Biochemist: The target is a rhodanese-related sulfurtransferase from an unclassified Streptomyces, and the binder is a nanobody.

The target sequence is MSDAEPLLDWLQNWYAQQCDGDWEHEWGVKIATLDNPGWTIEIDLEETDLEEREYSLQGFSRSTQDWVRTWTAEKTFHAACGPGNLTEALALFRTWATTTAPWTGAEPETPNR

The starting nanobody is QLQLVESGGGLVQAGGSLRLSCTASGSNYDMGWFRQGPGKEREFVAVINPGGTSTYYVDSVKGRFTISRDNAKNTLYLQMNSLKSEDTAVYYCAAFRTKDRQYYEYWGKGTRVTVSS

This is the structural model for those sequences.
């Protein structure tokens, strides 16, 4: 949870593990600023071991500039957050990505396609 | 901009069922349900993606609640089964997305669910 585990190094390693000569030509990680103000994070999950992982958690709002929202959609992890919440949003991705995968086996509860 | 209108709340006996609805005035949003119990902070309940193909639930409602959407009607649903007293809350519909460097988040006014023991 603390900065003792370098979050940016973790993200770089995760990205590098997805790179196989094909994935990085189509997919990747995007971090950008918002006019709110704030940040967005978009991390492509296609062809990763997270592709079939269930929808992520939604986040919190402590004040108008202190908030995080995370979700998955279209095989992409999304976050939006306040201007001071980028580290917190990335930490949510790491927590979700490294949590033991929820049961997704023989009888999925996924919505119809 | 986006209007969200919840309905379907009411008084129900423990063990019973209710179905909440939320009609949106637009489409292409992630949508979800949140709730606020007496004296508690608002908490996440369930979320569904714009296409309706992915869902996520807070652990306390898994197996009892089902979120779904009908995109032809721009309507979000929450089927609540095996209701417990701790499910008593005002339930809020929410919709959100990022477009053109702006994050949008909209909330309904809520619908009250009371589960009697």
């Amino acid at each position: 949870m603390s900065d003792a585990e370098p979050l940016l190094d973790w993200l770089q390693n995760w990205y590098a593990q997805q790179c196989d000569g094909d994935w990085e030509h189509e997919w990747g990680v995007k971090i950008a600023t918002l006019d709110n103000p704030g940040w967005t994070i978009e991390i492509d999950l296609e062809e990763t071991d997270l592709e079939e992982r269930e929808y992520s958690l939604q986040g919190f709002s402590r004040s108008t500039q202190d908030w995080v929202r995370t979700w998955t959609a279209e095989k992409t992890f999304h976050a939006a957050c306040g201007p001071g919440n980028l580290t917190e949003a990335l930490a949510l991705f790491r927590t979700w990505a490294t949590t033991t995968a929820p049961w997704t086996g023989a009888e999925p509860e996924t919505p119809n396609r | 901009q986006l209007q969200l209108v919840e309905s379907g709340g009411g008084l129900v006996q423990a063990g019973g069922s209710l179905r909440l609805s939320c009609t949106a005035s637009g489409s292409n949003y992630d949508m979800g349900w949140f709730r606020q119990g007496p004296g508690k902070e608002r908490e996440f309940v369930a979320v569904i993606n714009p296409g309706g193909t992915s869902t996520y639930y807070v652990d306390s409602v898994k197996g009892r609640f089902t979120i779904s959407r009908d995109n032809a009607k721009n309507t979000l649903y929450l089927q609540m089964n095996s209701l417990k007293s701790e499910d008593t809350a005002v339930y809020y519909c929410a919709a959100f997305r990022t477009k053109d460097r702006q994050y949008y988040e909209y909330w309904g006014k809520g619908t009250r669910v009371t589960v009697s023991s």

Where do they meet?

Structural biologist: On target strands carrying Trp67, Arg69 and Trp71, and on loops that include Asp35, Asn36 and Tyr55. Numbering runs sequentially along each chain, without an antibody scheme. Every structure and change in binding here is computed, not measured.

Biochemist: The first mutant combines Y56L and Y103R. The binder's Tyr56 rests on target Tyr55 and Ser56. Its Tyr103 lies against target Trp67, Arg69, Trp71 and Ala80, with a backbone hydrogen bond to Asn36. What happens?

Structural biologist: The pair is predicted to diminish binding, so the starting design stays. No reliable pose emerges. An arginine might be repelled by the target's Arg69, but either lost ring could matter.

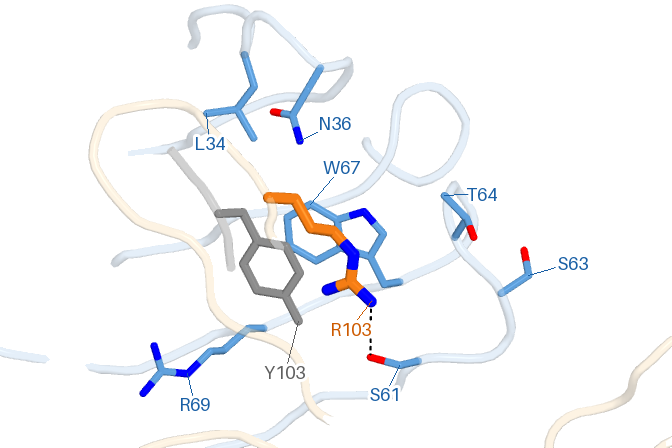
Y103R near target Asn36, Trp67 and Arg69, with the old side chain gray, the new one orange and target residues blue. Dashes in these pictures mark polar contacts in a single prediction; the discussion ignores those that don't recur across predictions.

Biochemist: What about T98I? The threonine only grazes target Leu34, Thr40, Trp71 and Ala80.

Structural biologist: It is predicted to boost binding greatly, making this the best design so far. Isoleucine grazes the same residues, but the pose shifts and binder Lys62 gains a salt bridge to target Glu54. This mostly nonpolar patch probably prefers a hydrocarbon to a hydroxyl.

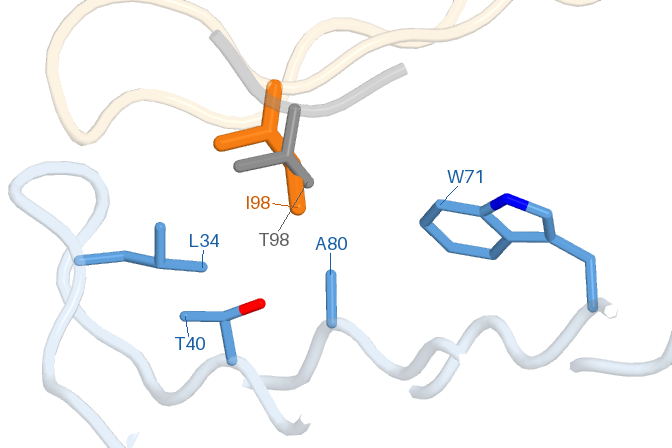
T98I beside target Leu34, Thr40, Trp71 and Ala80.

Biochemist: On that background come R101W and E105K. Binder Arg101 hydrogen-bonds to target Thr33 and meets Asp35 through packing, a salt bridge and a backbone-to-backbone hydrogen bond. Binder Glu105 forms a salt bridge with target Arg69.

Structural biologist: Together they are predicted to diminish binding sharply, and both are dropped. The mutant cannot be placed with confidence. Neither salt bridge can survive these substitutions, which is a plausible cause.

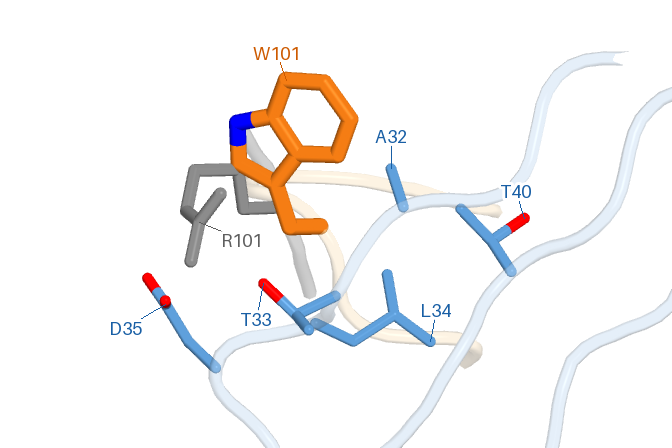
R101W laid onto the earlier design's pose, near target Thr33, Leu34 and Asp35.

Biochemist: And R101V with Q102G? The arginine holds target Thr33 and Asp35, while the glutamine lies against target Asn36 and hydrogen-bonds to it.

Structural biologist: Predicted binding is greatly diminished, with no dependable pose. Valine cannot replace arginine's polar contacts, and glycine may loosen the loop, though their effects cannot be separated.

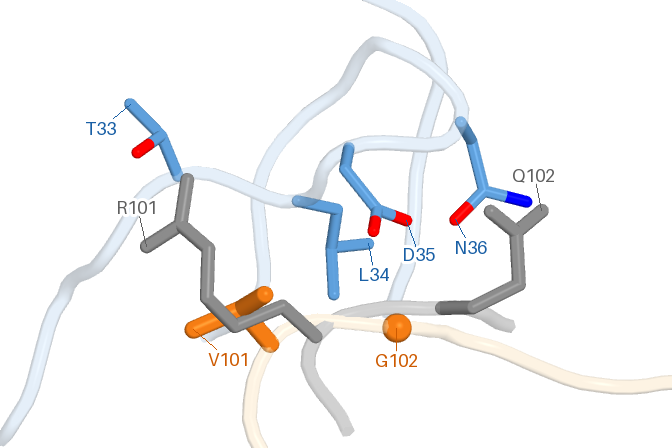
R101V and Q102G beside target Thr33, Leu34, Asp35 and Asn36.

Biochemist: How about D30Y and N49S? The aspartate now just brushes target Trp71 and Ala73, and the asparagine brushes target Glu74.

Structural biologist: This mutant is predicted to boost binding and becomes the best design so far. Binder Tyr30 settles against target Trp71 and Ala73, while the serine makes no lasting contact. Binder Arg101 gains a hydrogen bond to the backbone of target Thr33, and binder Tyr103 leaves target Trp71. The new ring may cover that nonpolar surface better, but either mutation could contribute.

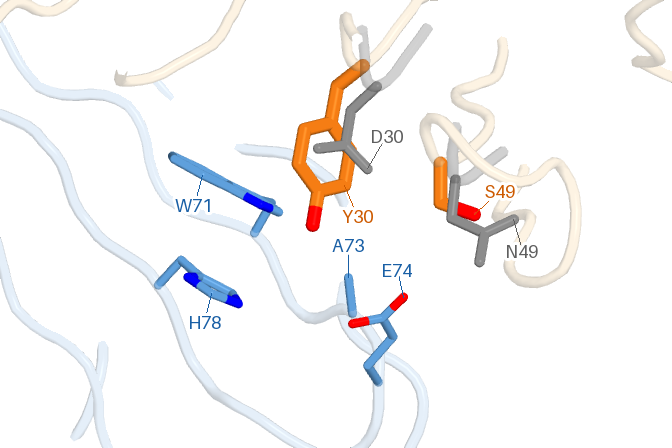
D30Y and N49S with target Trp71, Ala73, Glu74 and His78.

Biochemist: Next are Y56R and F96V. The tyrosine now lies against target Glu54 and Tyr55, and the phenylalanine against target Leu57 and Trp71.

Structural biologist: They are predicted to diminish binding severely, so neither is kept. The new contacts are uncertain, but removing both rings probably costs packing that a possible attraction to target Glu54 cannot repay.

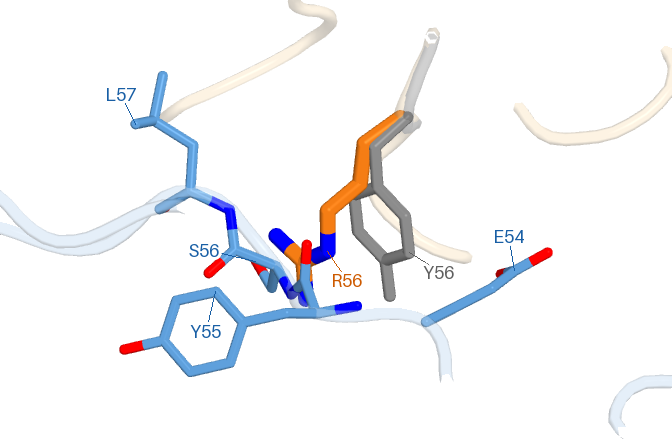
Y56R laid onto the earlier design's pose, near target Glu54, Tyr55, Ser56 and Leu57.

Biochemist: What do I98F and Q102Y do? The isoleucine lightly touches target Leu34, Thr40, Trp71 and Ala80, and the glutamine hydrogen-bonds to target Asn36.

Structural biologist: The prediction is strongly diminished binding. Phenylalanine presses against that whole patch, while tyrosine rests on target Asp35 and Asn36 without the hydrogen bond. Target Trp71 regains binder Tyr103 but loses binder Tyr30. The added bulk may displace neighbors, so closer contact need not mean a better fit.

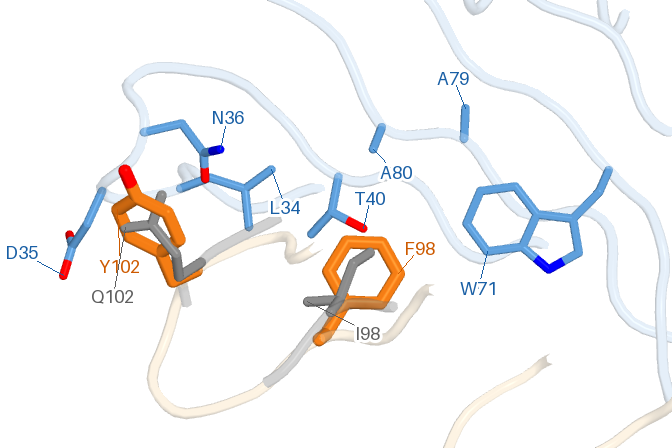
I98F and Q102Y among target Leu34, Asp35, Asn36, Thr40, Trp71 and Ala80.

Biochemist: And F96M alone, replacing the ring that sits on target Leu57 and Trp71?

Structural biologist: That is predicted to diminish binding greatly, and it leaves no trustworthy pose. Methionine is also hydrophobic, so the flat, rigid shape of phenylalanine seems to matter here.

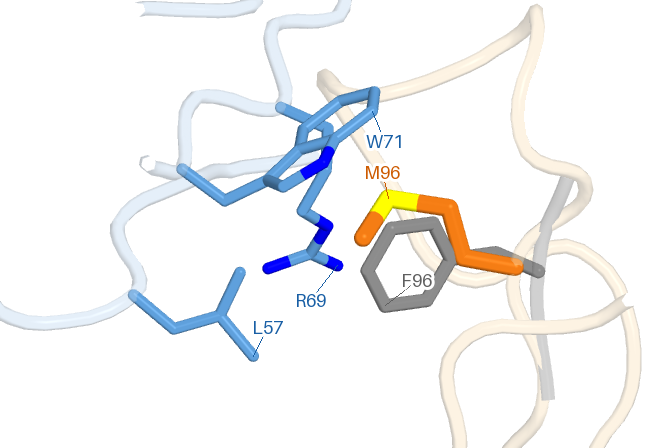
F96M laid onto the earlier design's pose, beside target Leu57, Arg69 and Trp71.

Biochemist: Take Q102R with Y103F. The glutamine and the tyrosine's backbone both hydrogen-bond to target Asn36, and the ring lies against target Trp67, Arg69 and Ala80.

Structural biologist: Predicted binding is about the same, so the best design so far stands. Phenylalanine keeps the tyrosine's contacts and adds target Trp71. The new arginine rests on target Asn36 and hydrogen-bonds to the Asp35 backbone, while binder Arg101 loses its salt bridge. The tyrosine hydroxyl looks dispensable, although gains and losses may cancel.

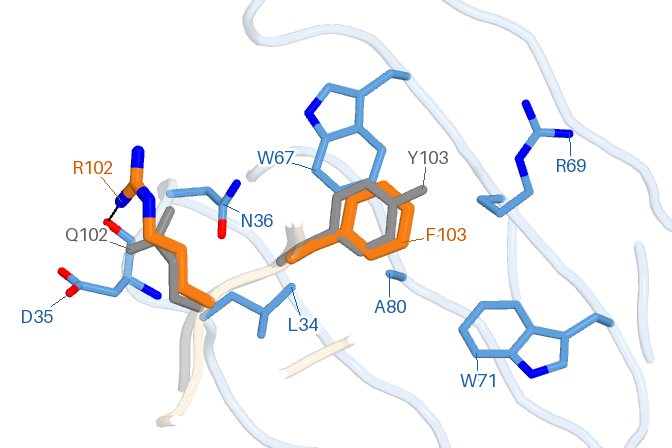
Y103F and Q102R with target Asp35, Asn36, Trp67, Arg69, Trp71 and Ala80.

Biochemist: What of I98Y by itself, where isoleucine skims target Leu34, Thr40, Trp71 and Ala80?

Structural biologist: It is predicted to diminish binding markedly. The tyrosine lies against target Leu34 and Thr40 only. Binder Tyr103 regains target Trp71, but binder Val47 loses target Leu57. An aromatic ring is probably too large to fit without disturbing the interface.

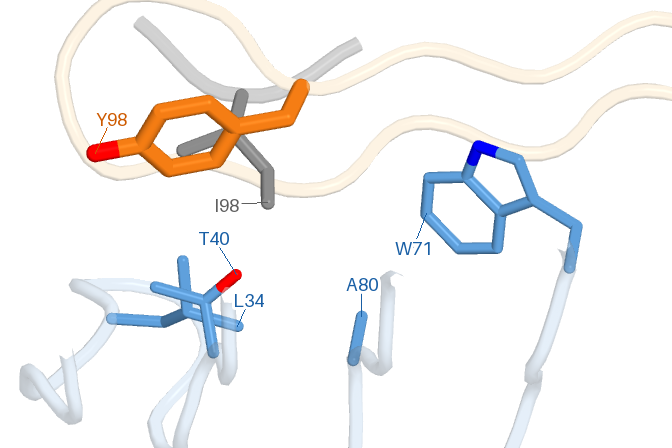
I98Y beside target Leu34, Thr40, Trp71 and Ala80.

Biochemist: Q102S shortens the glutamine that touches and hydrogen-bonds to target Asn36. How does it fare?

Structural biologist: It leaves predicted binding essentially unchanged and is not adopted. Serine only brushes target Leu34, Asp35 and Asn36. The glutamine's hydrogen bond apparently adds little, perhaps because water can replace it.

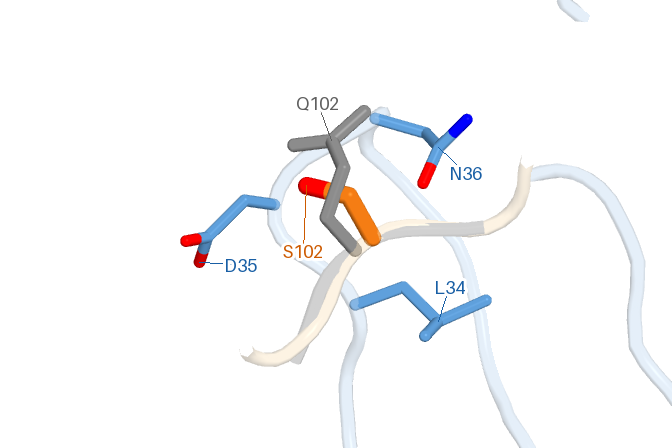
Q102S near target Leu34, Asp35 and Asn36.

Biochemist: Now F96V and Y103M. The phenylalanine covers target Leu57 and Trp71, and the tyrosine ring meets target Trp67, Arg69 and Ala80.

Structural biologist: This combination is predicted to diminish binding steeply. There is no convincing pose to inspect, but neither a short valine nor a flexible methionine is likely to reproduce a broad aromatic face.

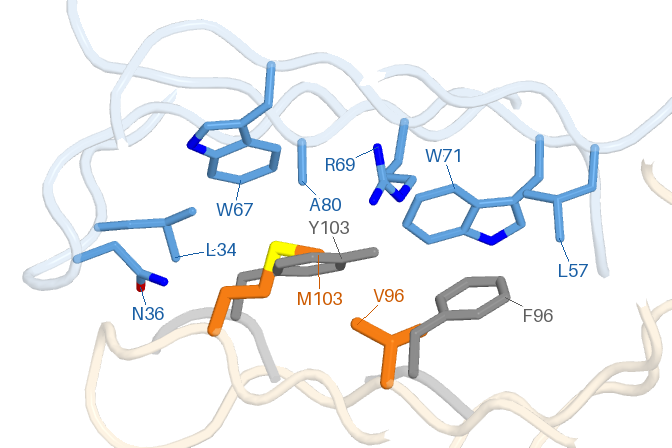
Y103M and F96V with target Leu57, Trp67, Arg69, Trp71 and Ala80.

Biochemist: And R101T with Y103E? The arginine engages target Thr33 and Asp35, and the tyrosine target Asn36, Trp67, Arg69 and Ala80.

Structural biologist: Binding is predicted to be much diminished, and the placement is unresolved. Threonine cannot form the salt bridge, and glutamate puts a charge where a ring was packed. Either could be responsible.

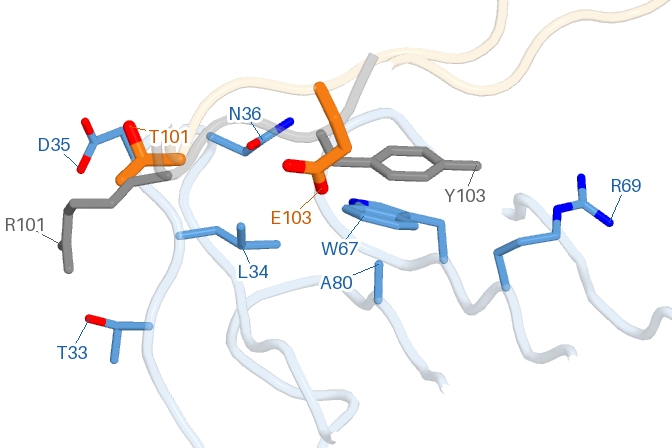
Y103E and R101T laid onto the earlier design's pose, near target Thr33, Asp35, Trp67 and Arg69.

Biochemist: What about I98S and Q102K? The isoleucine sits lightly on the patch around target Leu34, with the glutamine bonded to target Asn36.

Structural biologist: They are predicted to diminish binding greatly. Neither new residue holds a steady contact, the pose shifts, and binder Arg101 loses its bond to the backbone of target Thr33. Serine may be too small and polar for the patch, though lysine could share the blame.

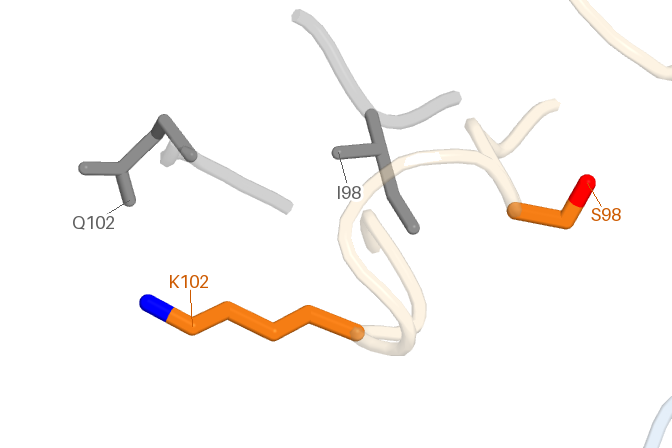
Q102K and I98S with the old binder laid onto the new pose, and no target residue close enough to draw.

Biochemist: Suppose I98T restores the threonine, alongside Y103F. The isoleucine grazes target Leu34, Thr40, Trp71 and Ala80, and the tyrosine ring meets target Trp67, Arg69 and Ala80.

Structural biologist: That mutant is predicted to diminish binding. Threonine brushes only target Leu34 and Thr40, while phenylalanine keeps the tyrosine's contacts and adds target Trp71. Given the earlier effect of T98I alone, losing isoleucine is the likelier cause.

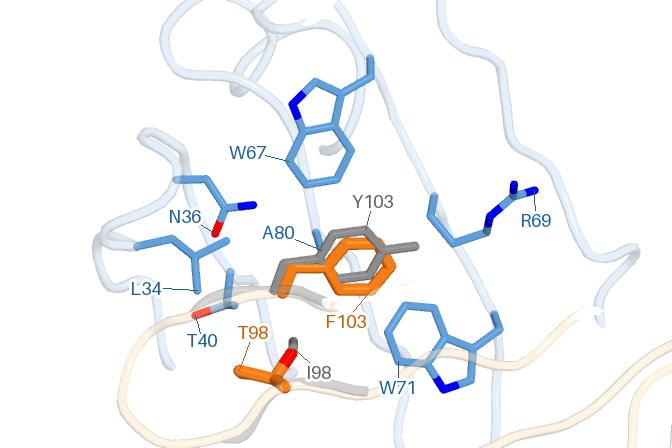
Y103F and I98T among target Leu34, Thr40, Trp67, Arg69, Trp71 and Ala80.

Biochemist: Then Y56V and Y103I? The first ring rests on target Glu54 and Tyr55, the second on target Trp67, Arg69 and Ala80.

Structural biologist: These are predicted to diminish binding heavily, with no clear pose. Branched aliphatic side chains may lack the reach of the rings, though this pair cannot show which position matters more.

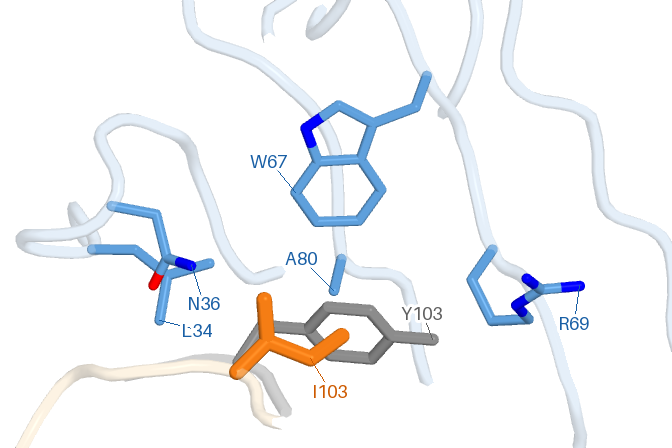
Y103I near target Asn36, Trp67, Arg69 and Ala80.

Biochemist: How do N28G and D100G fare? The asparagine has no stable target contact, and the aspartate just reaches target Asp35.

Structural biologist: They are predicted to boost binding, giving a new best design so far. Neither glycine makes a steady contact, so the contacts do not explain the gain. Removing a negative charge near target Asp35 might help, as might extra backbone freedom.

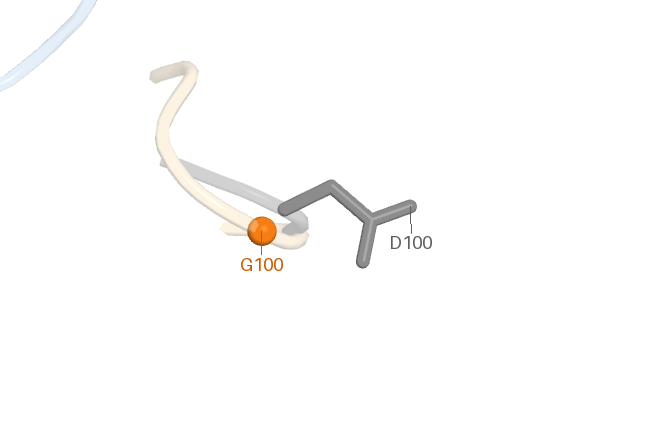
D100G, with no target residue close enough to draw.

Biochemist: And T53S, at a threonine with no lasting target contact?

Structural biologist: Predicted binding stays about level, and threonine is retained. Serine makes no steady contact either, which probably explains the indifference, although binder Gln102 stops packing against target Asn36.

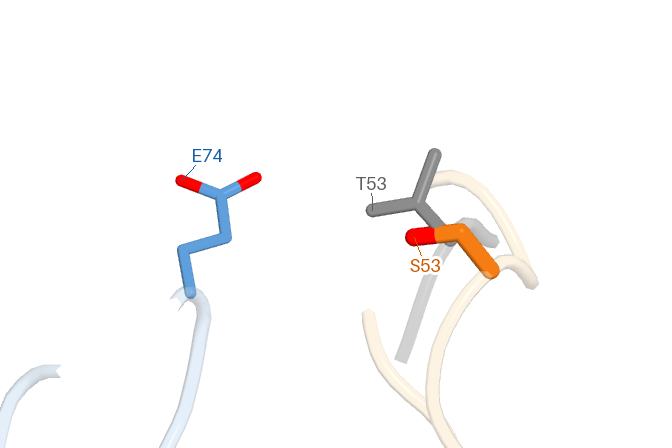
T53S with target Glu74.

Biochemist: What about Y30W and Y103S? The first tyrosine covers target Trp71 and Ala73, and the second target Trp67, Arg69 and Ala80.

Structural biologist: The pair is predicted to diminish binding sharply and is dropped. No reliable pose is available. Serine presumably gives up the ring's packing, so tryptophan cannot be judged separately.

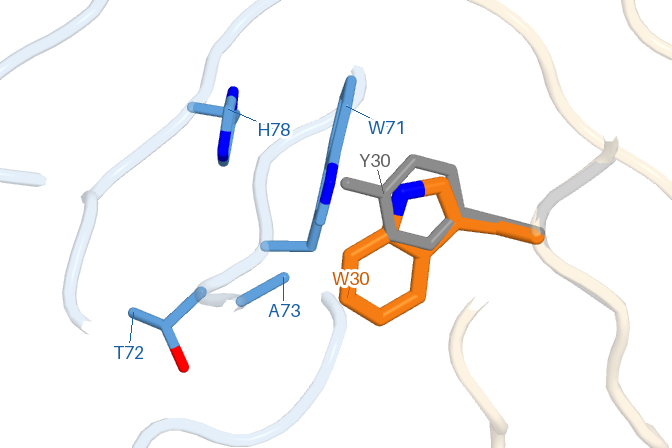
Y30W laid onto the earlier design's pose, near target Trp71, Thr72, Ala73 and His78.

Biochemist: Which design is best overall?

Structural biologist: The one carrying N28G, D30Y, N49S, T98I and D100G. Together they are predicted to boost binding greatly over the start, with moderate confidence in the modelled interface.

Its sequence is QLQLVESGGGLVQAGGSLRLSCTASGSGYYMGWFRQGPGKEREFVAVISPGGTSTYYVDSVKGRFTISRDNAKNTLYLQMNSLKSEDTAVYYCAAFRIKGRQYYEYWGKGTRVTVSS

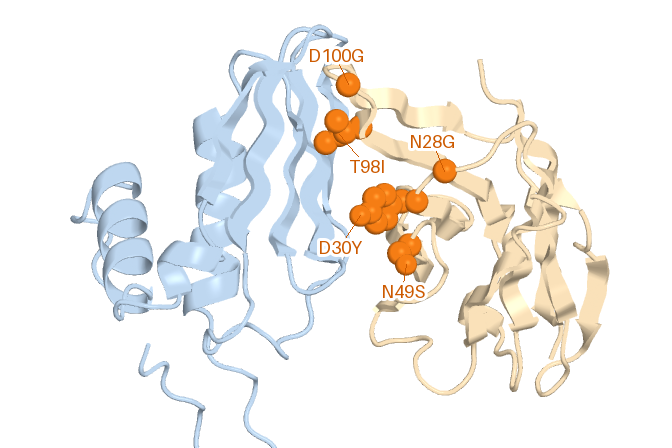
The whole final complex, with the target pale blue, the binder pale orange and side chains that differ from the start as orange spheres.

Biochemist: So what does this target want from a binder?

Structural biologist: The predictions favor a well-fitted nonpolar surface over its strands. That means phenylalanine at binder position 96 against target Leu57, Arg69 and Trp71, and a medium-sized hydrophobic residue, isoleucine, at 98, which ends up against target Trp71. Single mutations support both choices.

Paired mutations suggest tyrosine or phenylalanine at 103 against target Trp67, Arg69 and Ala80, tyrosine at 30 over target Trp71 and Ala73, and arginine at 101 for target Thr33 and Asp35. They also favor keeping binder Tyr56, which hydrogen-bonds to target Thr72 in the final model. Binder Glu105 and Lys62 complement the charges of target Arg69 and Glu54, respectively. Positions 53 and 102 tolerate serine, and glycines at 28 and 100 are favored together.

The predictions argue against aromatic or small polar residues at 98, against removing the rings at 96 and 103, and against giving up the arginine at 101.